# Shaping a nanobody against a collagen VII domain

The target is a fibronectin type-III domain of the human collagen alpha-1(VII) chain. The binding site covers strands near both ends of its sequence and their neighboring loops.

Target sequence: PVTDLQATELPGQRVRVSWSPVPGATQYRIIVRSTQGVERTLVLPGSQTAFDLDDVQAGLSYTVRVSARVGPREGSASVLTVRREPET

Starting nanobody: QVKLQESGGGLVQPGESLTLSCAVSVRLSSNMDLGWYRQAPGKQREMVASIGYRGAIAYLDSVKGRFTVSRDNTKNTVKLQMNSLKPEDTAIYYCNARLLKTNGVTDYWGQGTQVTVSS

All structures and outcomes here are computed, and none is confirmed by experiment. Numbering runs sequentially along each chain, without an antibody scheme.

At the start, binder Gly55, Ile57, Tyr59 and Asp61 pair backbone to backbone with target Glu85, Arg83, Thr81 and Val79, like neighboring strands in a sheet. Of the nanobody's binding loops, CDR1 and CDR2 meet target Glu9, while CDR3 reaches target Gln6, Thr8 and Leu10. Each variant is built from the best design so far and compared with it.

## 1. Ile57 to Val

Swapping binder Ile57 to Val in CDR2 makes predicted affinity fall sharply. Isoleucine rests against target Arg83 and Glu85. Valine is only one carbon smaller, yet the model finds no reliable placement for this variant, so the cause is uncertain.

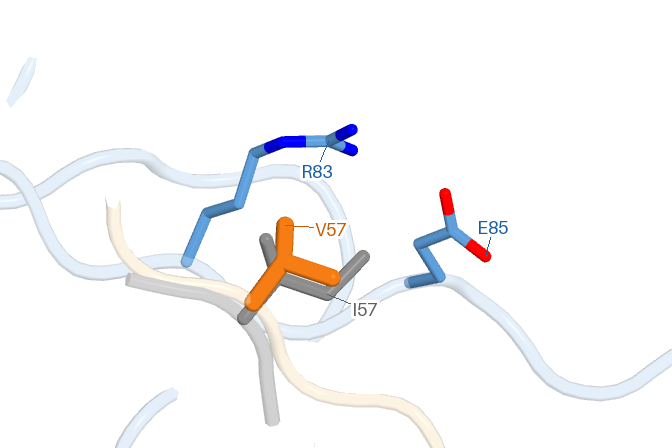
Binder Ile57 to Val overlaid on the earlier pose, with the old side chain gray, the new one orange, and target Arg83 and Glu85 blue. Here and below, any dashes link polar atoms that lie close in one sampled model; the text counts only contacts that most of the models share.

## 2. Ile57 to Arg, Tyr59 to Leu

With binder Ile57 to Arg and Tyr59 to Leu, the design ranks far worse. Both CDR2 positions belong to the backbone pairing, and no dependable complex emerges. Arginine may be repelled by target Arg83, but the swaps cannot be judged separately.

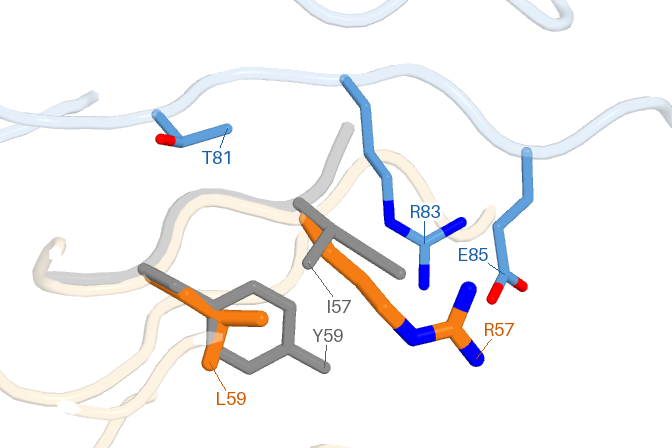
Binder Ile57 to Arg and Tyr59 to Leu on the earlier pose, beside target Thr81, Arg83 and Glu85.

## 3. Asp33 to Asn, Ile57 to Val

Combining binder Asp33 to Asn with Ile57 to Val makes predicted affinity rise. In CDR1, Asp33 holds a negative charge near the equally negative target Glu9. Neutral asparagine keeps the hydrogen bond to that residue's backbone and also contacts target Thr8. Binder Val57 stays paired with target Arg83 but no longer reaches Glu85. Elsewhere, binder Ser50 gains a hydrogen bond to target Ala7, and binder Arg54 loses one to target Arg84.

Since valine alone ranks far worse, the gain points to asparagine, probably through relief of charge repulsion. Both swaps carry forward.

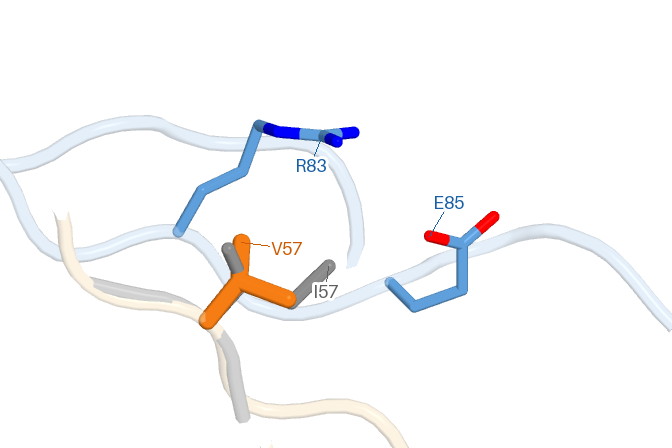
Binder Ile57 to Val beside target Arg83 and Glu85.

## 4. Gly55 to Asp, Val57 to Tyr

Binder Gly55 to Asp and Val57 to Tyr are together computed to be strongly unfavorable. The old residues pair with target Glu85 and Arg83, whereas the variant has no trustworthy binding position. An acid near Glu85 or a bulky ring against Arg83 could be responsible.

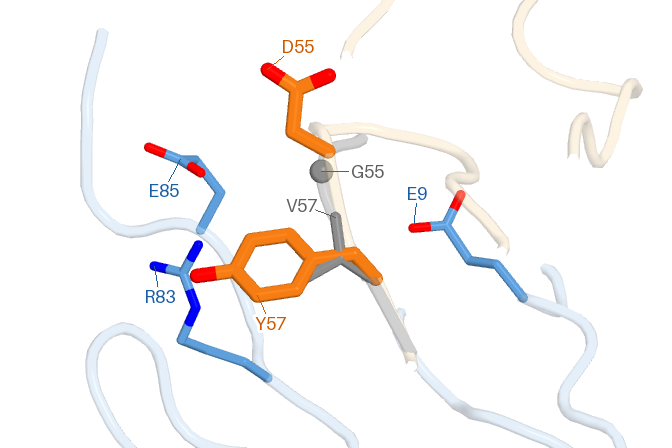
Binder Gly55 to Asp and Val57 to Tyr on the earlier pose, with target Glu9, Arg83 and Glu85.

## 5. Arg54 to Asp, Asn103 to Asp

After binder Arg54 to Asp and Asn103 to Asp, computed binding goes down steeply. Arg54 in CDR2 bonds to target Glu9 through its backbone, while Asn103 in CDR3 has no lasting contact. The model cannot place the variant with confidence, perhaps because added negative charge suits this glutamate-bearing site poorly.

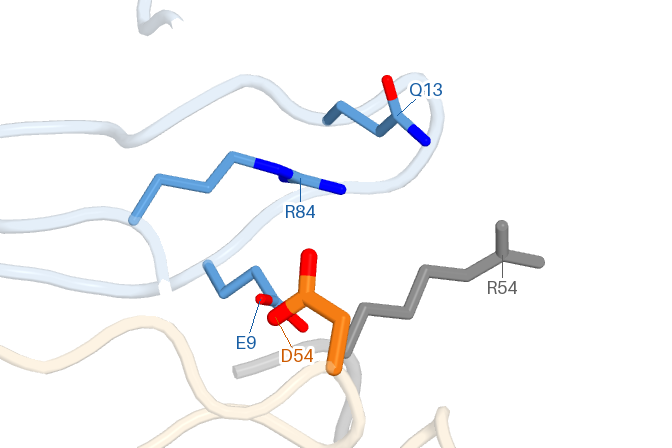
Binder Arg54 to Asp on the earlier pose, near target Glu9, Gln13 and Arg84.

## 6. Ser50 to Trp

Changing binder Ser50 to Trp leaves the nanobody far less likely to bind, by the model. This small CDR2 residue hydrogen bonds to the backbone of target Ala7. Tryptophan removes the hydroxyl and probably cannot fit so close to the strand, and no convincing complex is predicted.

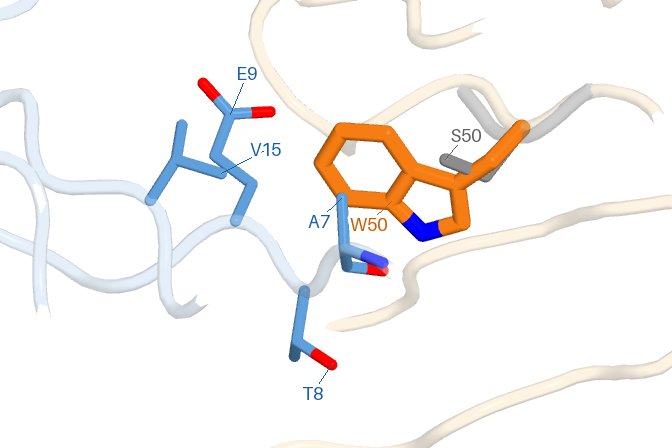
Binder Ser50 to Trp with target Ala7, Thr8, Glu9 and Val15.

## 7. Ala58 to Arg, Arg98 to Ser

The variant with binder Ala58 to Arg and Arg98 to Ser ranks much worse. Ala58 in CDR2 nestles against target Leu80 and Val82, and Arg98 in CDR3 hydrogen bonds to target Gln6 and Thr8. The new arrangement is unresolved. Crowding a charge into a hydrophobic patch could hurt, as could shortening the CDR3 side chain.

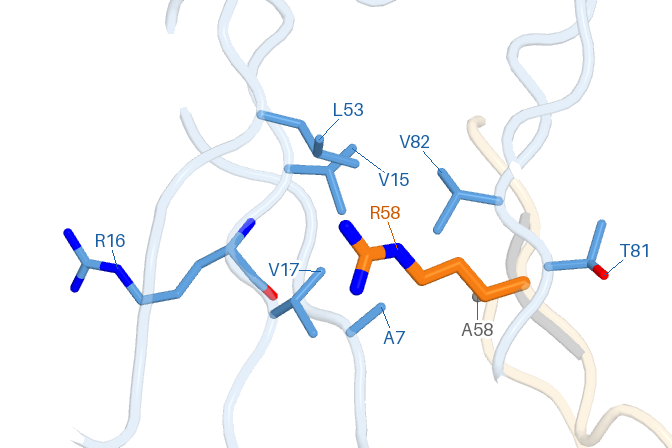
Binder Ala58 to Arg on the earlier pose, among target Ala7, Val15, Thr81 and Val82.

## 8. Gly55 to Pro

On swapping binder Gly55 to Pro, predicted affinity falls a long way. Glycine pairs with the backbone of target Glu85. Proline lacks an amide hydrogen and restricts the loop's shape, either of which may explain why the model no longer settles on a complex.

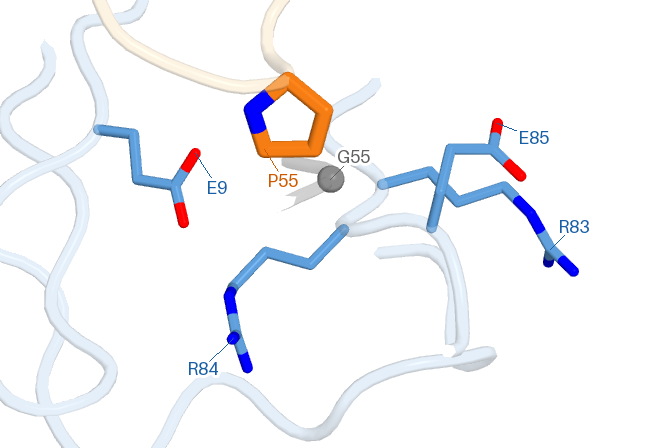
Binder Gly55 to Pro near target Glu9, Arg83, Arg84 and Glu85.

## 9. Tyr59 to His, Arg98 to Tyr

With binder Tyr59 to His and Arg98 to Tyr, computed binding goes far down. Tyr59 pairs with target Thr81 through its backbone, which histidine could in principle also do. A rigid tyrosine seems less able to copy arginine's bonds to target Gln6 and Thr8, although there is no reliable structure to check.

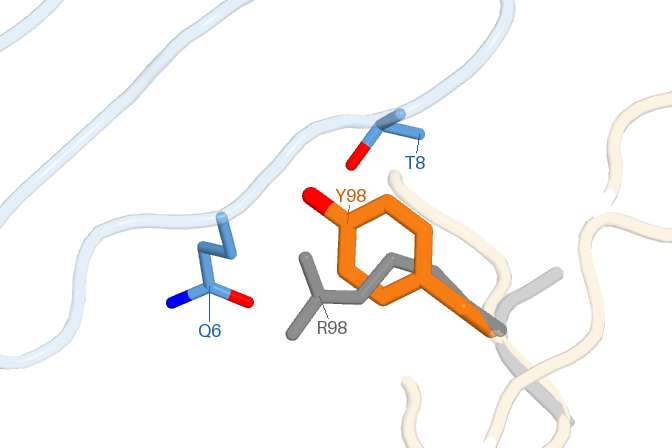
Binder Arg98 to Tyr on the earlier pose, facing target Gln6 and Thr8.

## 10. Leu100 to Val

Binder Leu100 to Val in CDR3 leaves predicted affinity about the same. Leucine lies against target Leu10, whereas the shorter valine only grazes target Thr8, Glu9 and Leu10. That hydrophobic contact apparently contributes little, and the swap is not kept.

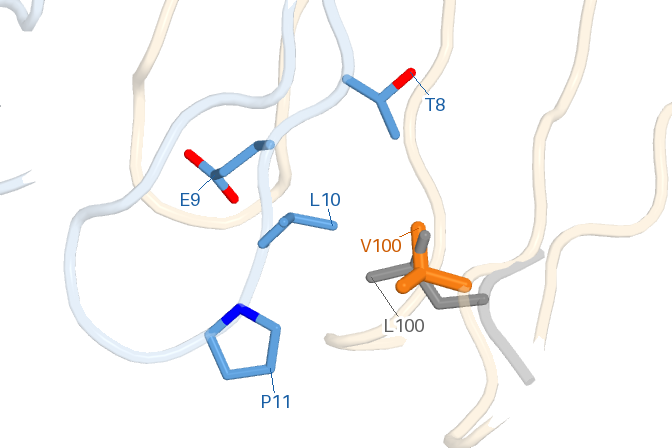
Binder Leu100 to Val beside target Thr8, Glu9, Leu10 and Pro11.

## 11. Tyr53 to Ile, Gly55 to Ile

The CDR2 swaps Tyr53 to Ile and Gly55 to Ile are computed to be unfavorable. Binder position 53 loses its backbone hydrogen bond to target Glu9, and binder Val57 loses its close fit against target Arg83. Binder Ile55 stays paired with target Glu85, bonds to Glu9 and touches Gln13 and Arg84. These gains apparently do not cover the losses.

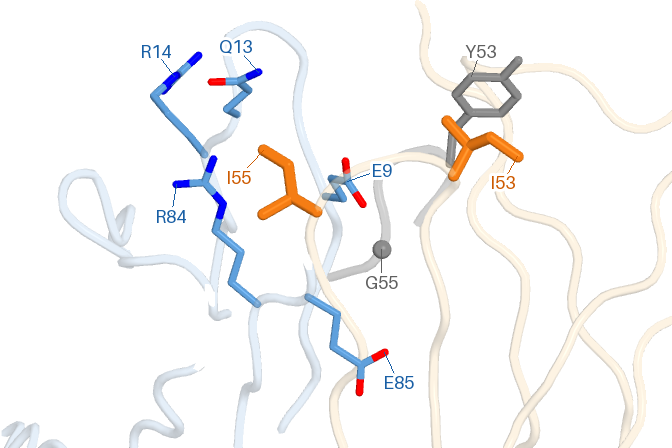
Binder Tyr53 to Ile and Gly55 to Ile with target Glu9, Gln13, Arg84 and Glu85.

## 12. Arg54 to Asp, Val57 to Ile

Binder Arg54 to Asp with Val57 to Ile makes the design much less likely to bind, by the model. The old residues bond to target Glu9 and Arg83, and the new ones cannot be located reliably. Isoleucine is tolerated in the starting design and aspartate recurs from variant 5, so suspicion falls on the acid near target Glu9, though it is not tested alone.

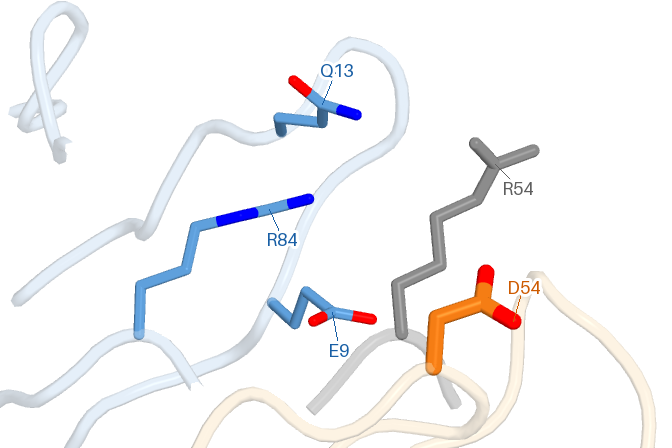
Binder Arg54 to Asp on the earlier pose, with target Glu9, Gln13 and Arg84.

## 13. Ser50 to Thr, Arg98 to Lys

Given Ser50 to Thr and Arg98 to Lys, the binder ranks worse. Threonine preserves the bond to target Ala7. Lysine keeps the positive charge and the bond to target Gln6 but loses hold of Thr8. Arginine's broad guanidinium group may be needed to span both, although threonine's extra methyl could also carry a cost.

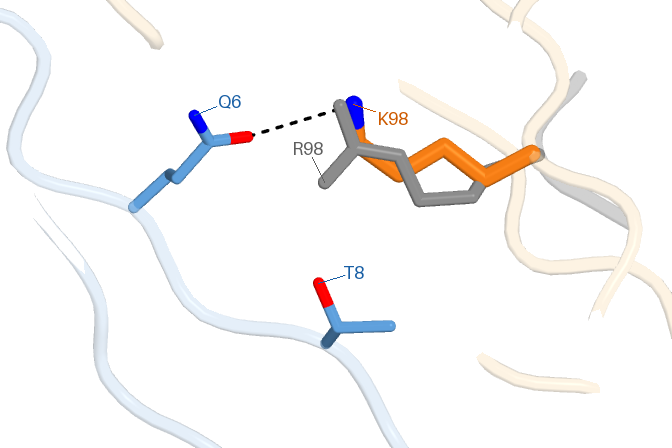
Binder Arg98 to Lys facing target Gln6 and Thr8.

## 14. Gly55 to Leu, Ala56 to Leu

After binder Gly55 to Leu and Ala56 to Leu in CDR2, computed binding is essentially unchanged. Leu55 retains the backbone pairing and leans on target Glu85 and Glu87. Binder Leu56 reaches a hydrophobic patch of target Val15, Val56 and Val82, but lacks alanine's backbone bond to target Glu9. Gains and losses may cancel, and neither swap is kept.

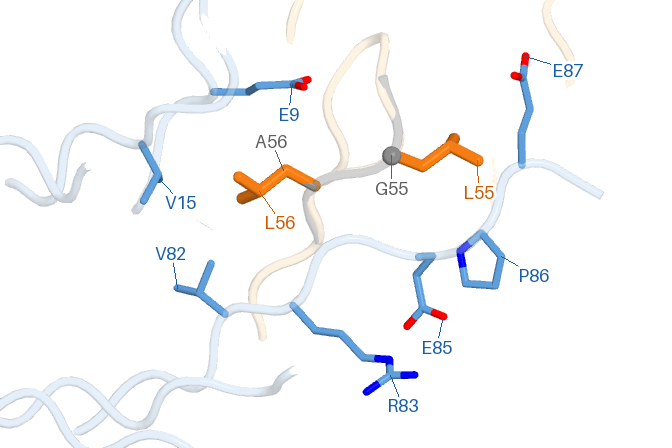
Binder Gly55 to Leu and Ala56 to Leu with target Glu9, Val15, Val82, Glu85 and Glu87.

## 15. Arg54 to Gly, Gly55 to Arg

Together, binder Arg54 to Gly and Gly55 to Arg are computed to be favorable. Gly54 keeps the backbone bond to target Glu9 and regains the one to target Arg84. Binder Arg55 remains paired with target Glu85, lies along Glu85 and Glu87, and bonds to the backbone of target Pro86. The shifted positive charge plausibly suits this acidic stretch, while glycine may ease the turn. Both swaps carry forward.

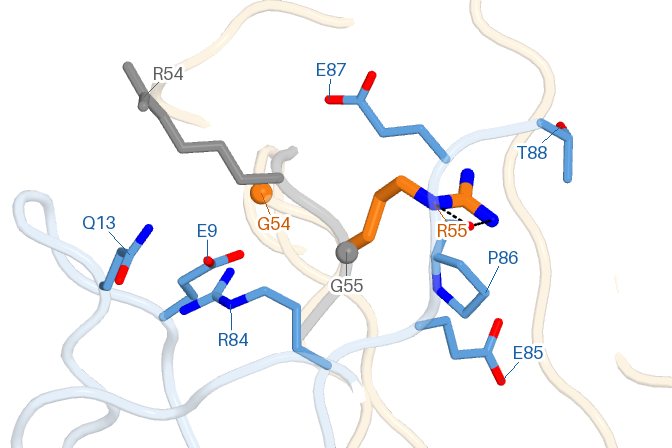
Binder Arg54 to Gly and Gly55 to Arg near target Glu9, Arg84, Glu85, Pro86 and Glu87.

## 16. Ala56 to Ile

With binder Ala56 to Ile, computed binding goes up. Alanine contacts only target Glu9. Isoleucine keeps that contact and its backbone bond while reaching target Gln13, Val15, Val56 and Arg84. Filling this partly hydrophobic pocket seems to outweigh the loss of binder Gly54's bond to target Arg84 and binder Arg55's contacts with target Pro86 and Glu87. This becomes the best design so far.

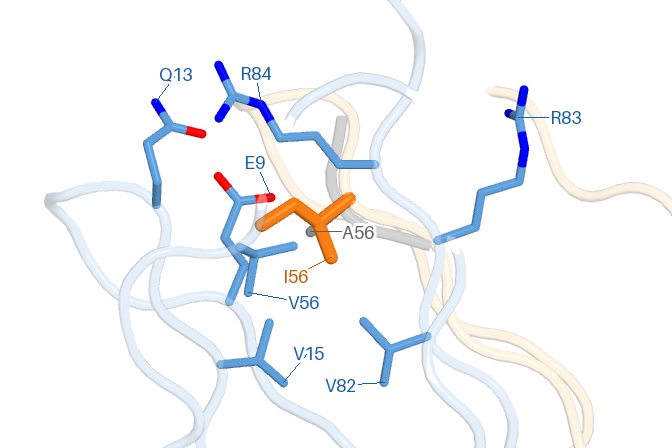
Binder Ala56 to Ile among target Glu9, Gln13, Val15, Val56 and Arg84.

## 17. Gly52 to Ser, Ile56 to Val

Binder Gly52 to Ser plus Ile56 to Val makes predicted affinity fall heavily. In CDR2, serine hydrogen bonds to target Glu9, which glycine only brushes, while valine no longer reaches target Gln13 or Val56. Other contacts shift too: the bond to target Ala7 passes from binder Ser50 to Asn33, and binder Arg98 loses its bond to target Thr8. An underfilled pocket, displacement by serine, or both could explain the drop.

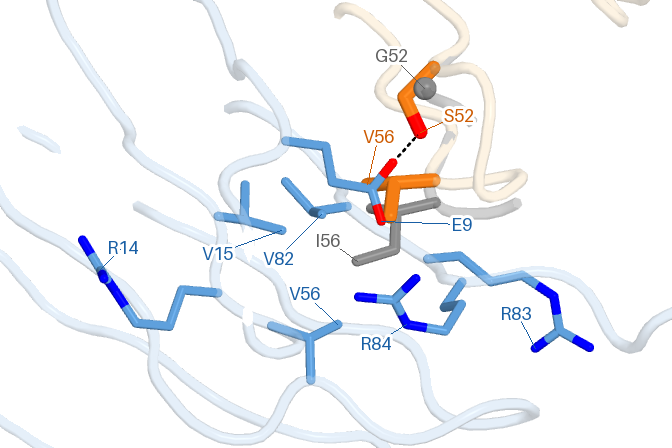
Binder Gly52 to Ser and Ile56 to Val with target Glu9, Val15, Val56 and Arg84.

## 18. Tyr59 to Phe, Arg98 to Leu

Carrying Tyr59 to Phe and Arg98 to Leu, the binder ranks far worse. Phenylalanine maintains the pairing with target Thr81. Leucine's side chain cannot hydrogen bond to target Gln6 or Thr8 and only skims the latter, making it the likelier cause.

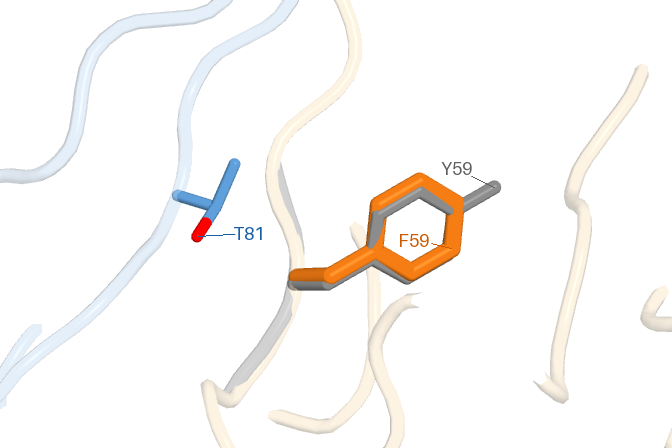
Binder Tyr59 to Phe beside target Thr81.

## What the target wants from a binder

The best design overall is variant 16, which ranks far better than the start and has a confidently predicted interface. It carries Asp33 to Asn, Arg54 to Gly, Gly55 to Arg, Ala56 to Ile and Ile57 to Val.

Final nanobody: QVKLQESGGGLVQPGESLTLSCAVSVRLSSNMNLGWYRQAPGKQREMVASIGYGRIVAYLDSVKGRFTVSRDNTKNTVKLQMNSLKPEDTAIYYCNARLLKTNGVTDYWGQGTQVTVSS

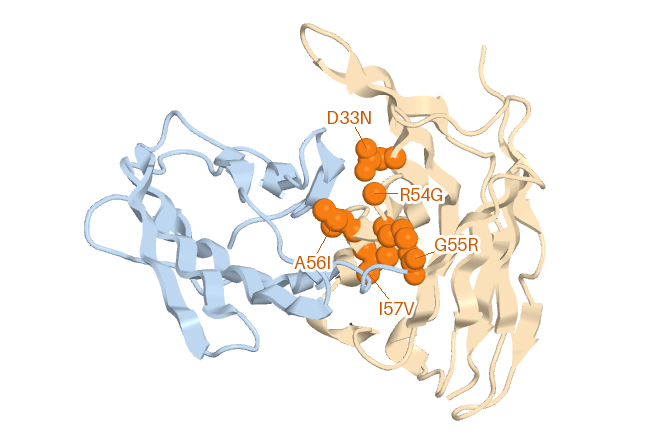
The final complex, with the target pale blue, the binder pale orange and side chains that differ from the start as orange spheres.

The predictions favor an interface built on backbone pairing between binder positions 55, 57, 59 and 61 and the target stretch from Val79 to Glu85. Around target Glu9, they favor a neutral asparagine at binder position 33 and an isoleucine at 56 that fills the pocket while keeping its backbone bond. Binder Gly54 and Arg55 are favored as a pair. Along target Gln6 to Thr8, the preferred binder residues are a small serine at 50 and arginine at 98, although that arginine is only ever replaced alongside another swap. Binder position 100 accepts leucine or valine.

The predictions argue against proline at binder position 55 and tryptophan at 50. Less directly, they disfavor acidic side chains near target Glu9 and Glu85, and large or charged replacements at binder positions 57 and 58.